The starting design was a 90-residue helical minibinder set against the loops of its target, 2-amino-4-hydroxy-6-hydroxymethyldihydropteridine pyrophosphokinase from an unclassified Hyphomicrobium. All structures and binding effects described here were predicted, and none of the binders was made or tested.

Target sequence: MPKALAGAKCLISLGANVPGRWGAPAATLRRAISILEQNQVFIAACSRIYRTPAHPGAGLMPNFYNAAVIVQTNLPPAGILRLLKKIERMAGRRIKPRWSARPLDLDLIDYGGRILNWPATTRVGSPLVLPHPFMHERGFVLLPLDEIAPHWRHPVLGISVGALIRRDPGLRRGIAQVGQLIL

Starting binder sequence: NDDDDDKEFFKMMEKIYKNYLSGGDEEELIKLIKDFIKFIIKVYKKDAGDNNDDLTEDDKEVMKAQYEWLLEQAKEALKKLKKKKKKKKQ

In silico complex, binder last:
């Protein structure tokens, strides 16, 4: 049996804002995808790259570049989370605090529809929360997901990505498609 | 002092955002962005000094790239504003 058919289907959100060890944000997102594939994570679908303003008044601060992927893996939730954190460290760390300078953010959005520790907690050392506690409020997560997983339903809220976006049209504000991830 | 630099950074950004969002004077916005660029260059020169003993050489290269990225965004915004102002006079 092919491993791609037997694994859990997961949604991962990617973000990059500033250069890291792998270069500019777009290159960083593409390298992260390559490393996932090298580590027992099958990439079933990739969104395009979206540009999200870091602040109102676009063009004055580094924009975020966001994407999403659908993956399939035999790694358990904690295992994939550890892999995502490892990839983030490989991409580089924030050198100057509080300027929103982060080379790479990888977020586990959904793991096979599982609900763990939901809703969100802000306590230090909080356990893994599934689905991601704030994904339904973030246009930069929802728009790339709508492209590649339009029928996915939030396992707690019971509504689709498209419905979440329609409920709050402001989630689209300032977000534009600007490039492709490598297939 | 990193805390003072961070406070000044956000203060300058707030002034720029308020001016931009209110449709304020383009000449003042150009001045604010120029001051912001000068500030970022000043802070980078300080951060690039030998005071950062806990940074590897790779960390220093990433820091340089991150400051250059921020400066390039600010310079591009300034260039666009100067072009817009020129078109209004024609």
């Amino acid at each position: 049996m092919p491993k791609a058919l037997a694994g859990a289907k997961c949604l991962i959100s990617l973000g990059a804002n500033v250069p890291g060890r792998w270069g500019a944000p777009a290159a960083t997102l593409r390298r992260a995808i390559s490393i996932l594939e090298q580590n027992q994570v099958f990439i079933a679908a990739c969104s395009r790259i979206y540009r999200t303003p870091a602040h109102p008044g676009a063009g004055l601060m580094p924009n975020f570049y966001n994407a999403a992927v659908i993956v399939q893996t035999n790694l358990p939730p904690a295992g994939i989370l550890r892999l995502l954190k490892k990839i983030e460290r490989m991409a580089g760390r924030r050198i100057k605090p509080r300027w929103s300078a982060r080379p790479l953010d990888l977020d586990l959005i959904d793991y096979g529809g599982r609900i763990l520790n939901w809703p969100a907690t802000t306590r230090v050392g909080s356990p893994l929360v599934l689905p991601h506690p704030f994904m339904h409020e973030r246009g930069f997560v929802l728009l790339p997901l709508d492209e590649i997983a339009p029928h996915w339903r939030h396992p707690v809220l019971g509504i689709s990505v498209g419905a979440l976006i329609r409920r709050d049209p402001g989630l689209r504000r300032g977000i534009a498609q600007v490039g492709q991830l490598i297939l | 002092n990193d805390d003072d630099d961070d406070k000044e950074f956000f203060k300058m950004m707030e002034k720029i955002y308020k001016n931009y969002l209110s449709g304020g004077d383009e000449e003042e916005l150009i001045k604010l962005i120029k001051d912001f660029i000068k500030f970022i260059i000043k802070v980078y020169k300080k951060d690039a000094g030998d005071n950062n003993d806990d940074l590897t050489e790779d960390d220093k290269e990433v820091m340089k790239a991150q400051y250059e990225w921020l400066l390039e965004q600010a310079k591009e915004a300034l260039k666009k504003l100067k072009k817009k102002k020129k078109k209004k006079k024609q």

Binder helix 1 lay along the target stretch from H55 to M61 and also reached target R98 and W99. Helix 2 met target L60 and W99, while helix 3 ran across the target loop from N17 to R21 and touched P62 and I95. Binder aspartates formed salt bridges with target R21, R93, K96 and R98. Each trial made one replacement in the running best, which was initially the starting design.

## Trial 1: M63R

M63R exchanged a helix 3 methionine that rested against target I95 for arginine. The design ranked worse and could not be placed reliably on the target. A positive charge was probably unwelcome beside a hydrophobic residue in a loop already rich in arginine and lysine.

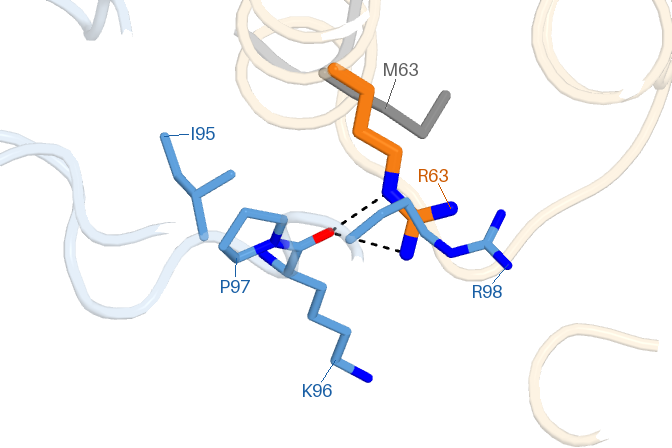
M63R near target I95, K96 and R98, with the old side chain gray, the new one orange and target residues blue. In every panel, a dashed line is a polar contact in that particular model; some don't hold up in repeat predictions, and the text doesn't count them.

## Trial 2: Q66I

Binder Q66, in helix 3, touched target V18 and P19 and hydrogen-bonded to the P19 backbone. Replacing it with isoleucine gave a design that ranked worse, with its placement left uncertain. Isoleucine has no side-chain hydrogen-bonding group, so it may have left the target backbone without a partner.

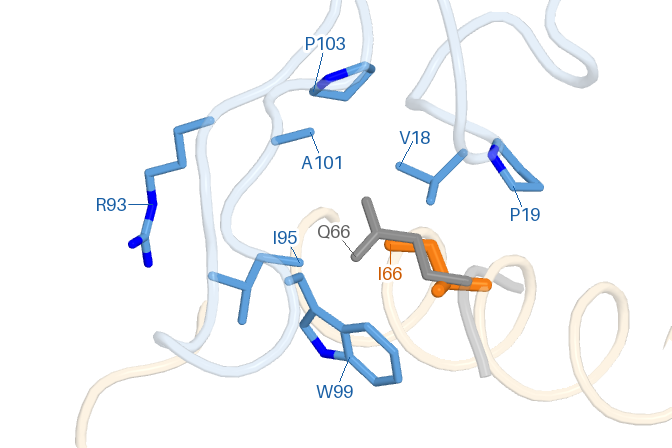
Q66I with target V18, P19, R93 and I95.

## Trial 3: Y17D

Y17D put aspartate in place of a helix 1 tyrosine that leaned on target H55 and P56. The variant ranked better and became the running best. D17 hydrogen-bonded to target H55 and the A58 backbone and touched G57, which binder L21 now reached too. A short hydrogen-bond acceptor apparently suited this loop, whose small residues leave its backbone accessible.

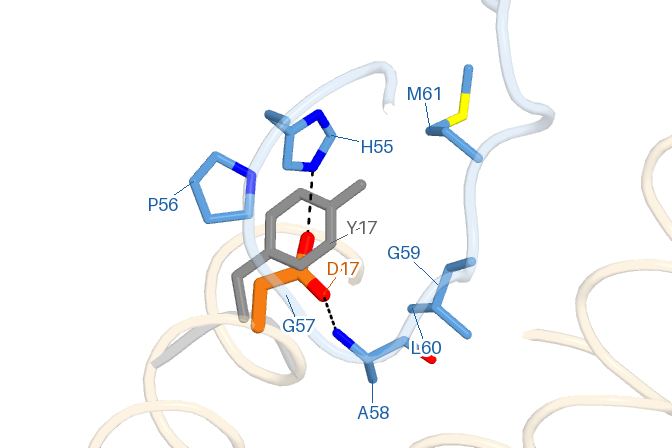
Y17D beside the target loop from H55 to M61.

## Trial 4: D17I

D17I replaced the new aspartate, which engaged target H55, G57 and A58, with isoleucine. This ranked far worse, and no dependable binding arrangement emerged. A branched hydrocarbon could make neither of the aspartate's hydrogen bonds and may have crowded the loop.

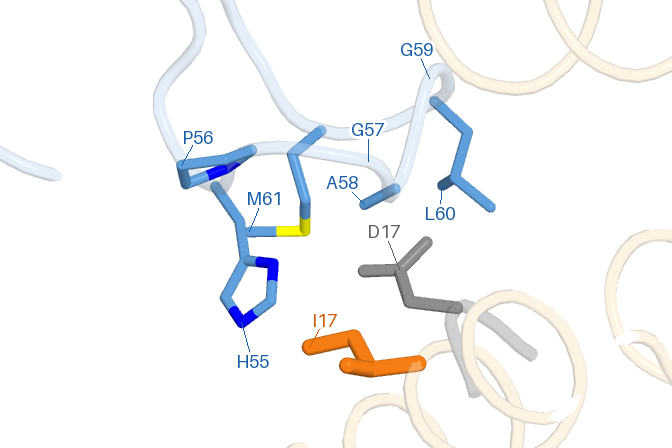
D17I with target H55, G57 and A58.

## Trial 5: L70Y

In helix 3, L70 lay against target P62 and W99. With L70Y, the design ranked worse. The tyrosine kept the P62 contact and hydrogen-bonded to the backbone of target R98 and W99, but binder D58 lost its salt bridge with target R21. Accommodating the larger ring may have cost more than the new bonds returned.

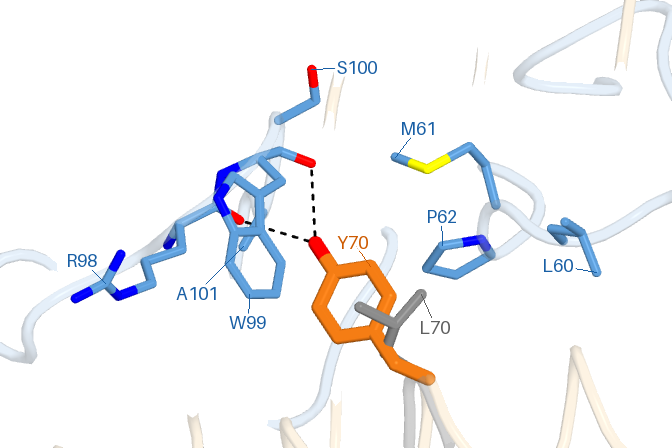
L70Y among target P62, R98 and W99.

## Trial 6: L70S

L70S put a small polar residue in place of the same leucine beside target P62 and W99. The ranking was essentially unchanged, and the leucine was retained. Serine only grazed those residues, while binder F39 gained contact with target W99 and binder Y67 with target K96, perhaps in compensation. The position seemed to tolerate shrinking more readily than enlargement.

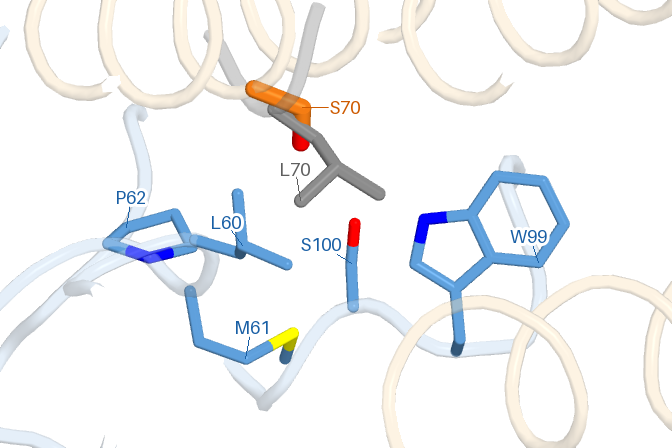
L70S with target P62 and W99.

## Trial 7: I33L

I33L swapped a helix 2 isoleucine, in contact with target L60, for its isomer. The result ranked worse. Leucine hardly reached L60, and binder I16 and F36 lost their contacts with it as binder Y20 and L29 gained them. The different branching probably rearranged the hydrophobic group around this target residue into a poorer fit.

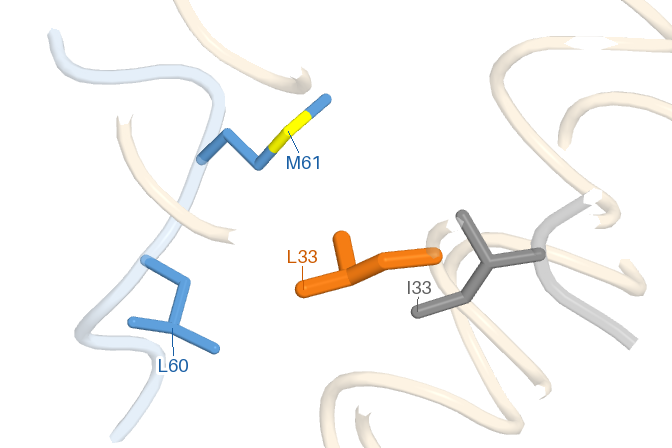
I33L near target L60 and M61.

## Trial 8: Y67A

In the running best, Y67 of helix 3 rested against target W99. Trimming it to alanine made the design rank worse. A67 had no lasting contact with the target, presumably because a methyl group could not span the gap the ring had filled.

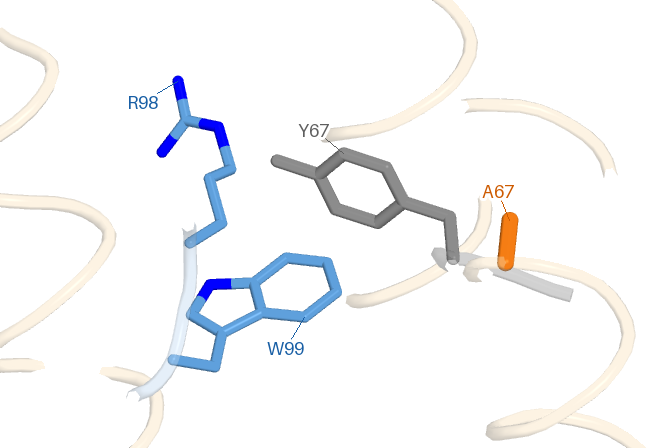
Y67A with target R98 and W99.

## Trial 9: D17Q

D17Q substituted a longer, neutral amide for the aspartate that hydrogen-bonded to target H55 and A58. It ranked worse than the running best. Glutamine merely brushed H55, and the binder lost both the L21 contact with target G57 and the D58 salt bridge with target R21. Together with the tyrosine and isoleucine results, this suggested that short reach, negative charge or both mattered more than polarity alone.

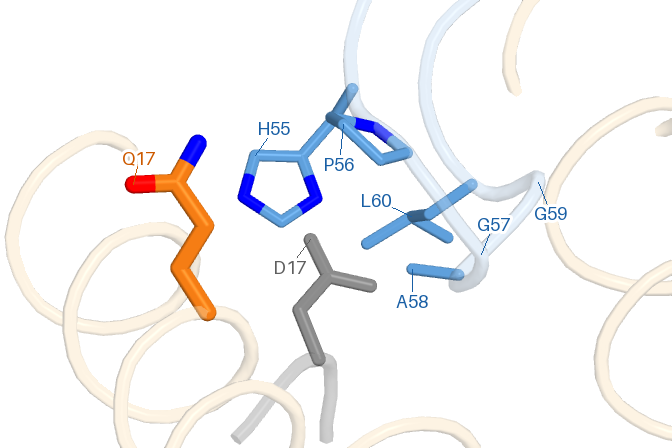
D17Q beside target H55, G57 and A58.

## Trial 10: W69N

W69N replaced a helix 3 tryptophan that hydrogen-bonded to the backbone of target N17 and covered V18, P19, P25 and P62. The design ranked far worse. Asparagine reached only target P19 and P62, and neighboring binder L70 lost touch with P62. A small amide evidently could not match the indole's combination of broad nonpolar surface and well-placed hydrogen-bond donor.

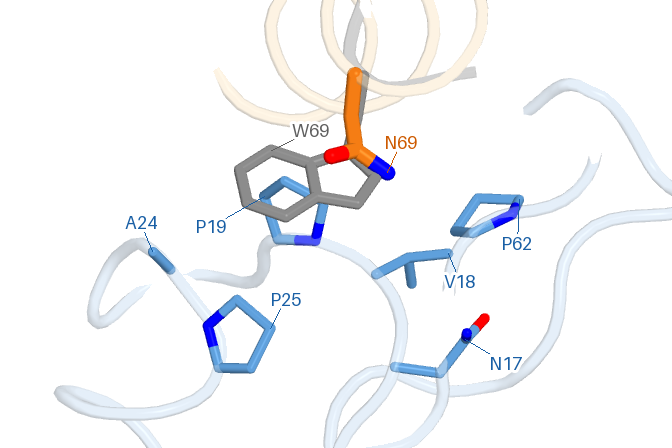
W69N among target N17, V18, P19, P25 and P62.

## Trial 11: A65V

A65, in helix 3, sat against target P19. The A65V replacement ranked worse. Valine still touched P19, but binder V62 lost target G20, and binder W69 lost both target P25 and its hydrogen bond to N17. The added bulk probably held the helix away from the loop.

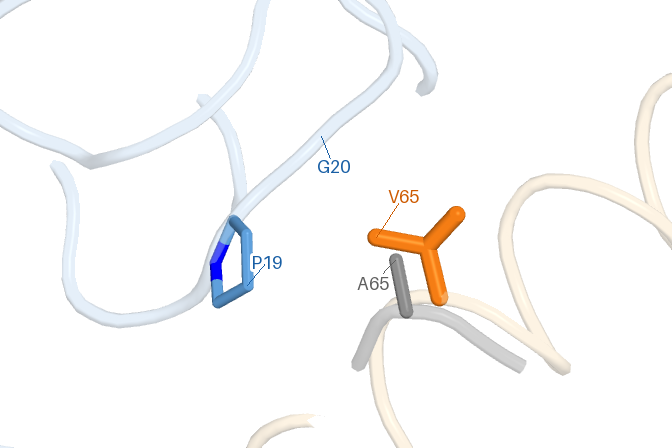
A65V facing target P19 and G20.

## Trial 12: V62R

V62R introduced arginine where a helix 3 valine met target G20 and R21. The outcome was a far worse ranking. The arginine reached target G92 and I95 and hydrogen-bonded to the R93 backbone, but its charge lay close to that of target R21, which lost its salt bridge with binder D59. Repulsion likely outweighed the added contacts.

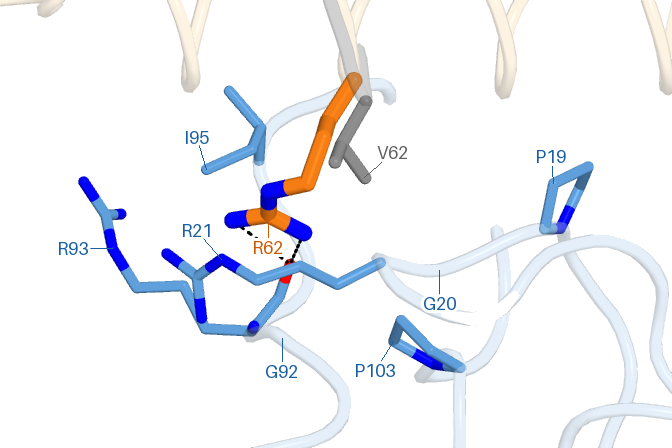
V62R with target G20, R21, G92, R93 and I95.

## Trial 13: Q73T

Q73T shortened a helix 3 glutamine that, in the running best, hydrogen-bonded to the backbone of target G59 and touched L60, M61 and P62. This design ranked far better and was carried forward, with D17, as the running best.

Threonine kept only the M61 and P62 contacts. Elsewhere, binder D5 formed a salt bridge with target K96, F10 met target R98 and F39 met target W99, while the binder's D2 bridge to R98, M13 contact with M61 and L21 contact with G57 were lost. The compact side chain may have let the binder settle more favorably, though the contacts alone did not explain so large a gain.

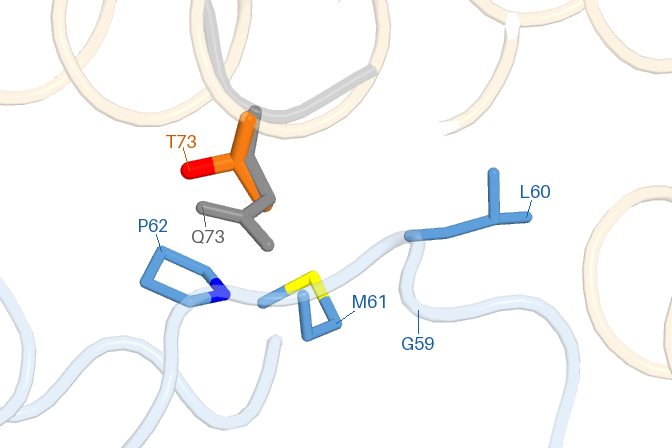
Q73T beside target G59, L60, M61 and P62.

## Trial 14: F9Y

F9Y added a hydroxyl to the helix 1 phenylalanine that contacted target M61 and W99. Far worse was how this variant ranked. Tyrosine kept W99 but lost M61, binder F10 left target R98, and binder D5 switched its salt bridge from target K96 to R98. The hydroxyl probably fitted poorly in this nonpolar site and displaced the helix.

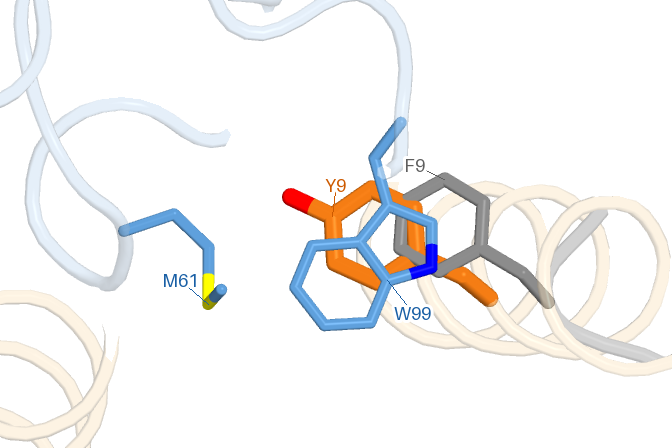
F9Y with target M61 and W99.

## Trial 15: D6N

Binder D6, in helix 1, lay against target R98 and hydrogen-bonded to W99. Neutralizing it with D6N left the design ranking worse. Asparagine instead touched target P97 and bonded to the R98 backbone, and the contacts that binder D5, F10 and F39 had gained in trial 13 disappeared. A negative charge likely suited this basic loop better.

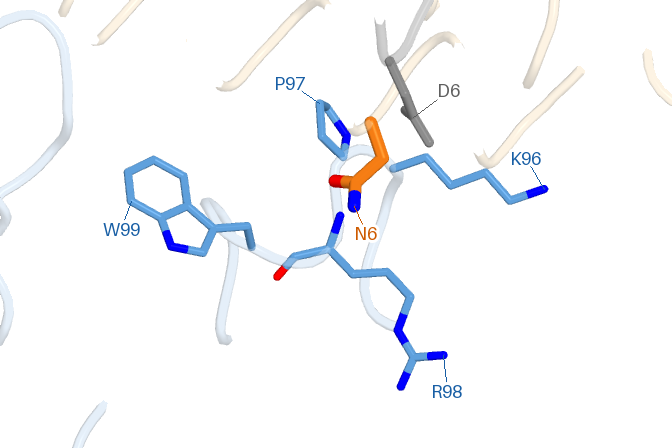
D6N near target K96, P97, R98 and W99.

## Trial 16: M63L

M63L placed another hydrophobic residue at the methionine adjoining target I95. The design ranked far worse. Leucine made no persistent target contact, and the trial 13 contacts of binder D5, F10 and F39 were again lost. Since arginine had also ranked worse here, the site appeared to need a side chain that was both nonpolar and long and flexible.

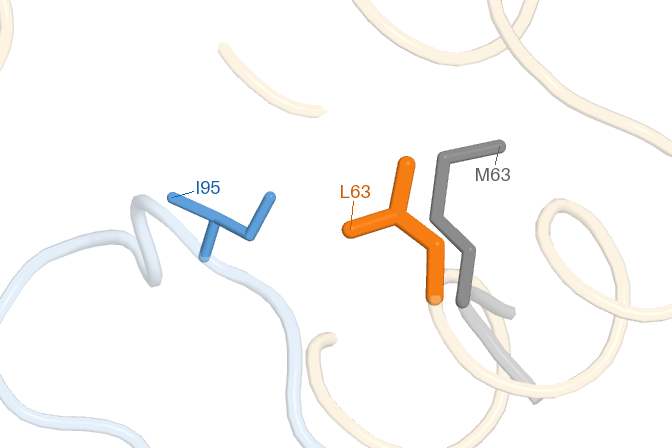
M63L with target I95.

## Trial 17: F36L

F36L exchanged a helix 2 phenylalanine lying against target L60 for leucine. This replacement ranked far worse. The binder shifted on the target, leaving L36 against target M61, while binder F9 lost M61 and binder F10 lost target R98. The ring had probably helped fix the binder's position around L60.

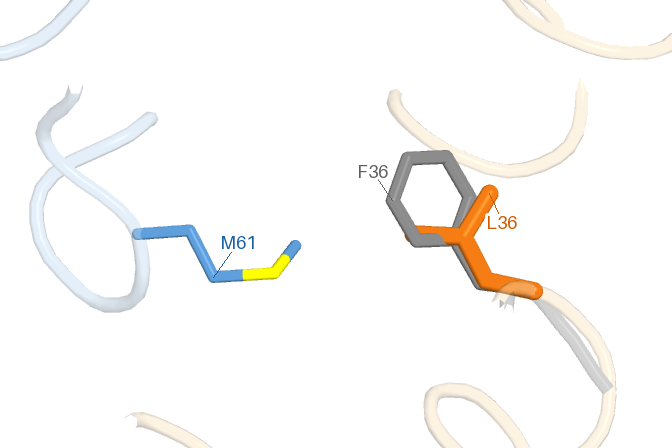
F36L near target M61, with the old binder laid onto the new pose.

## The final design and the target's preferences

The best design overall was that of trial 13, carrying Y17D and Q73T. It ranked far better than the start, and its interface was predicted with confidence. D17 was not among its final contacts, however, so the hydrogen bonds seen in trial 3 may not have persisted.

Final binder sequence: NDDDDDKEFFKMMEKIDKNYLSGGDEEELIKLIKDFIKFIIKVYKKDAGDNNDDLTEDDKEVMKAQYEWLLETAKEALKKLKKKKKKKKQ

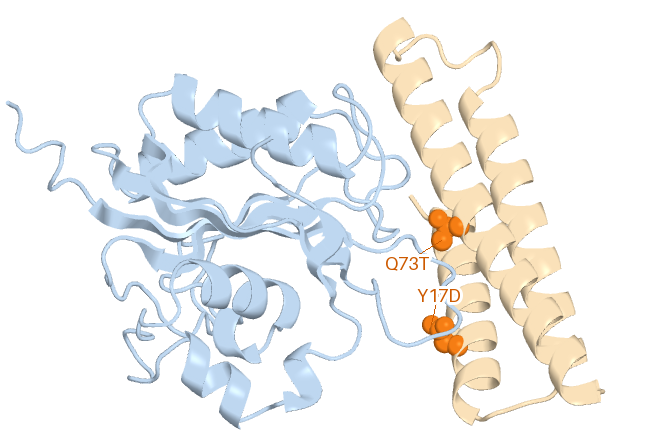
The whole final complex, with the target pale blue, the binder pale orange and the side chains that differ from the start as orange spheres.

The predictions favored a closely fitted hydrophobic surface around target L60, M61 and W99, with binder F9, I33 and F36 each preferred to a similar residue. Along helix 3, they favored tryptophan at 69 over the target's prolines, glutamine at 66 for backbone hydrogen bonds, and methionine at 63 and tyrosine at 67, both of which finally met target I95. Compact residues were preferred where the binder approached target loops: aspartate at 17, alanine at 65 and threonine at 73. Position 70 accepted leucine or serine about equally.

Near the target's basic residues, the predictions favored acidic partners, as with binder D6 beside R98, though the salt bridges from binder D5, D47 and D58 were never probed directly. They argued against arginine at 62 or 63, extra bulk at 65 or 70, a hydroxyl on the ring at 9, and smaller side chains in place of the rings at 36, 67 and 69.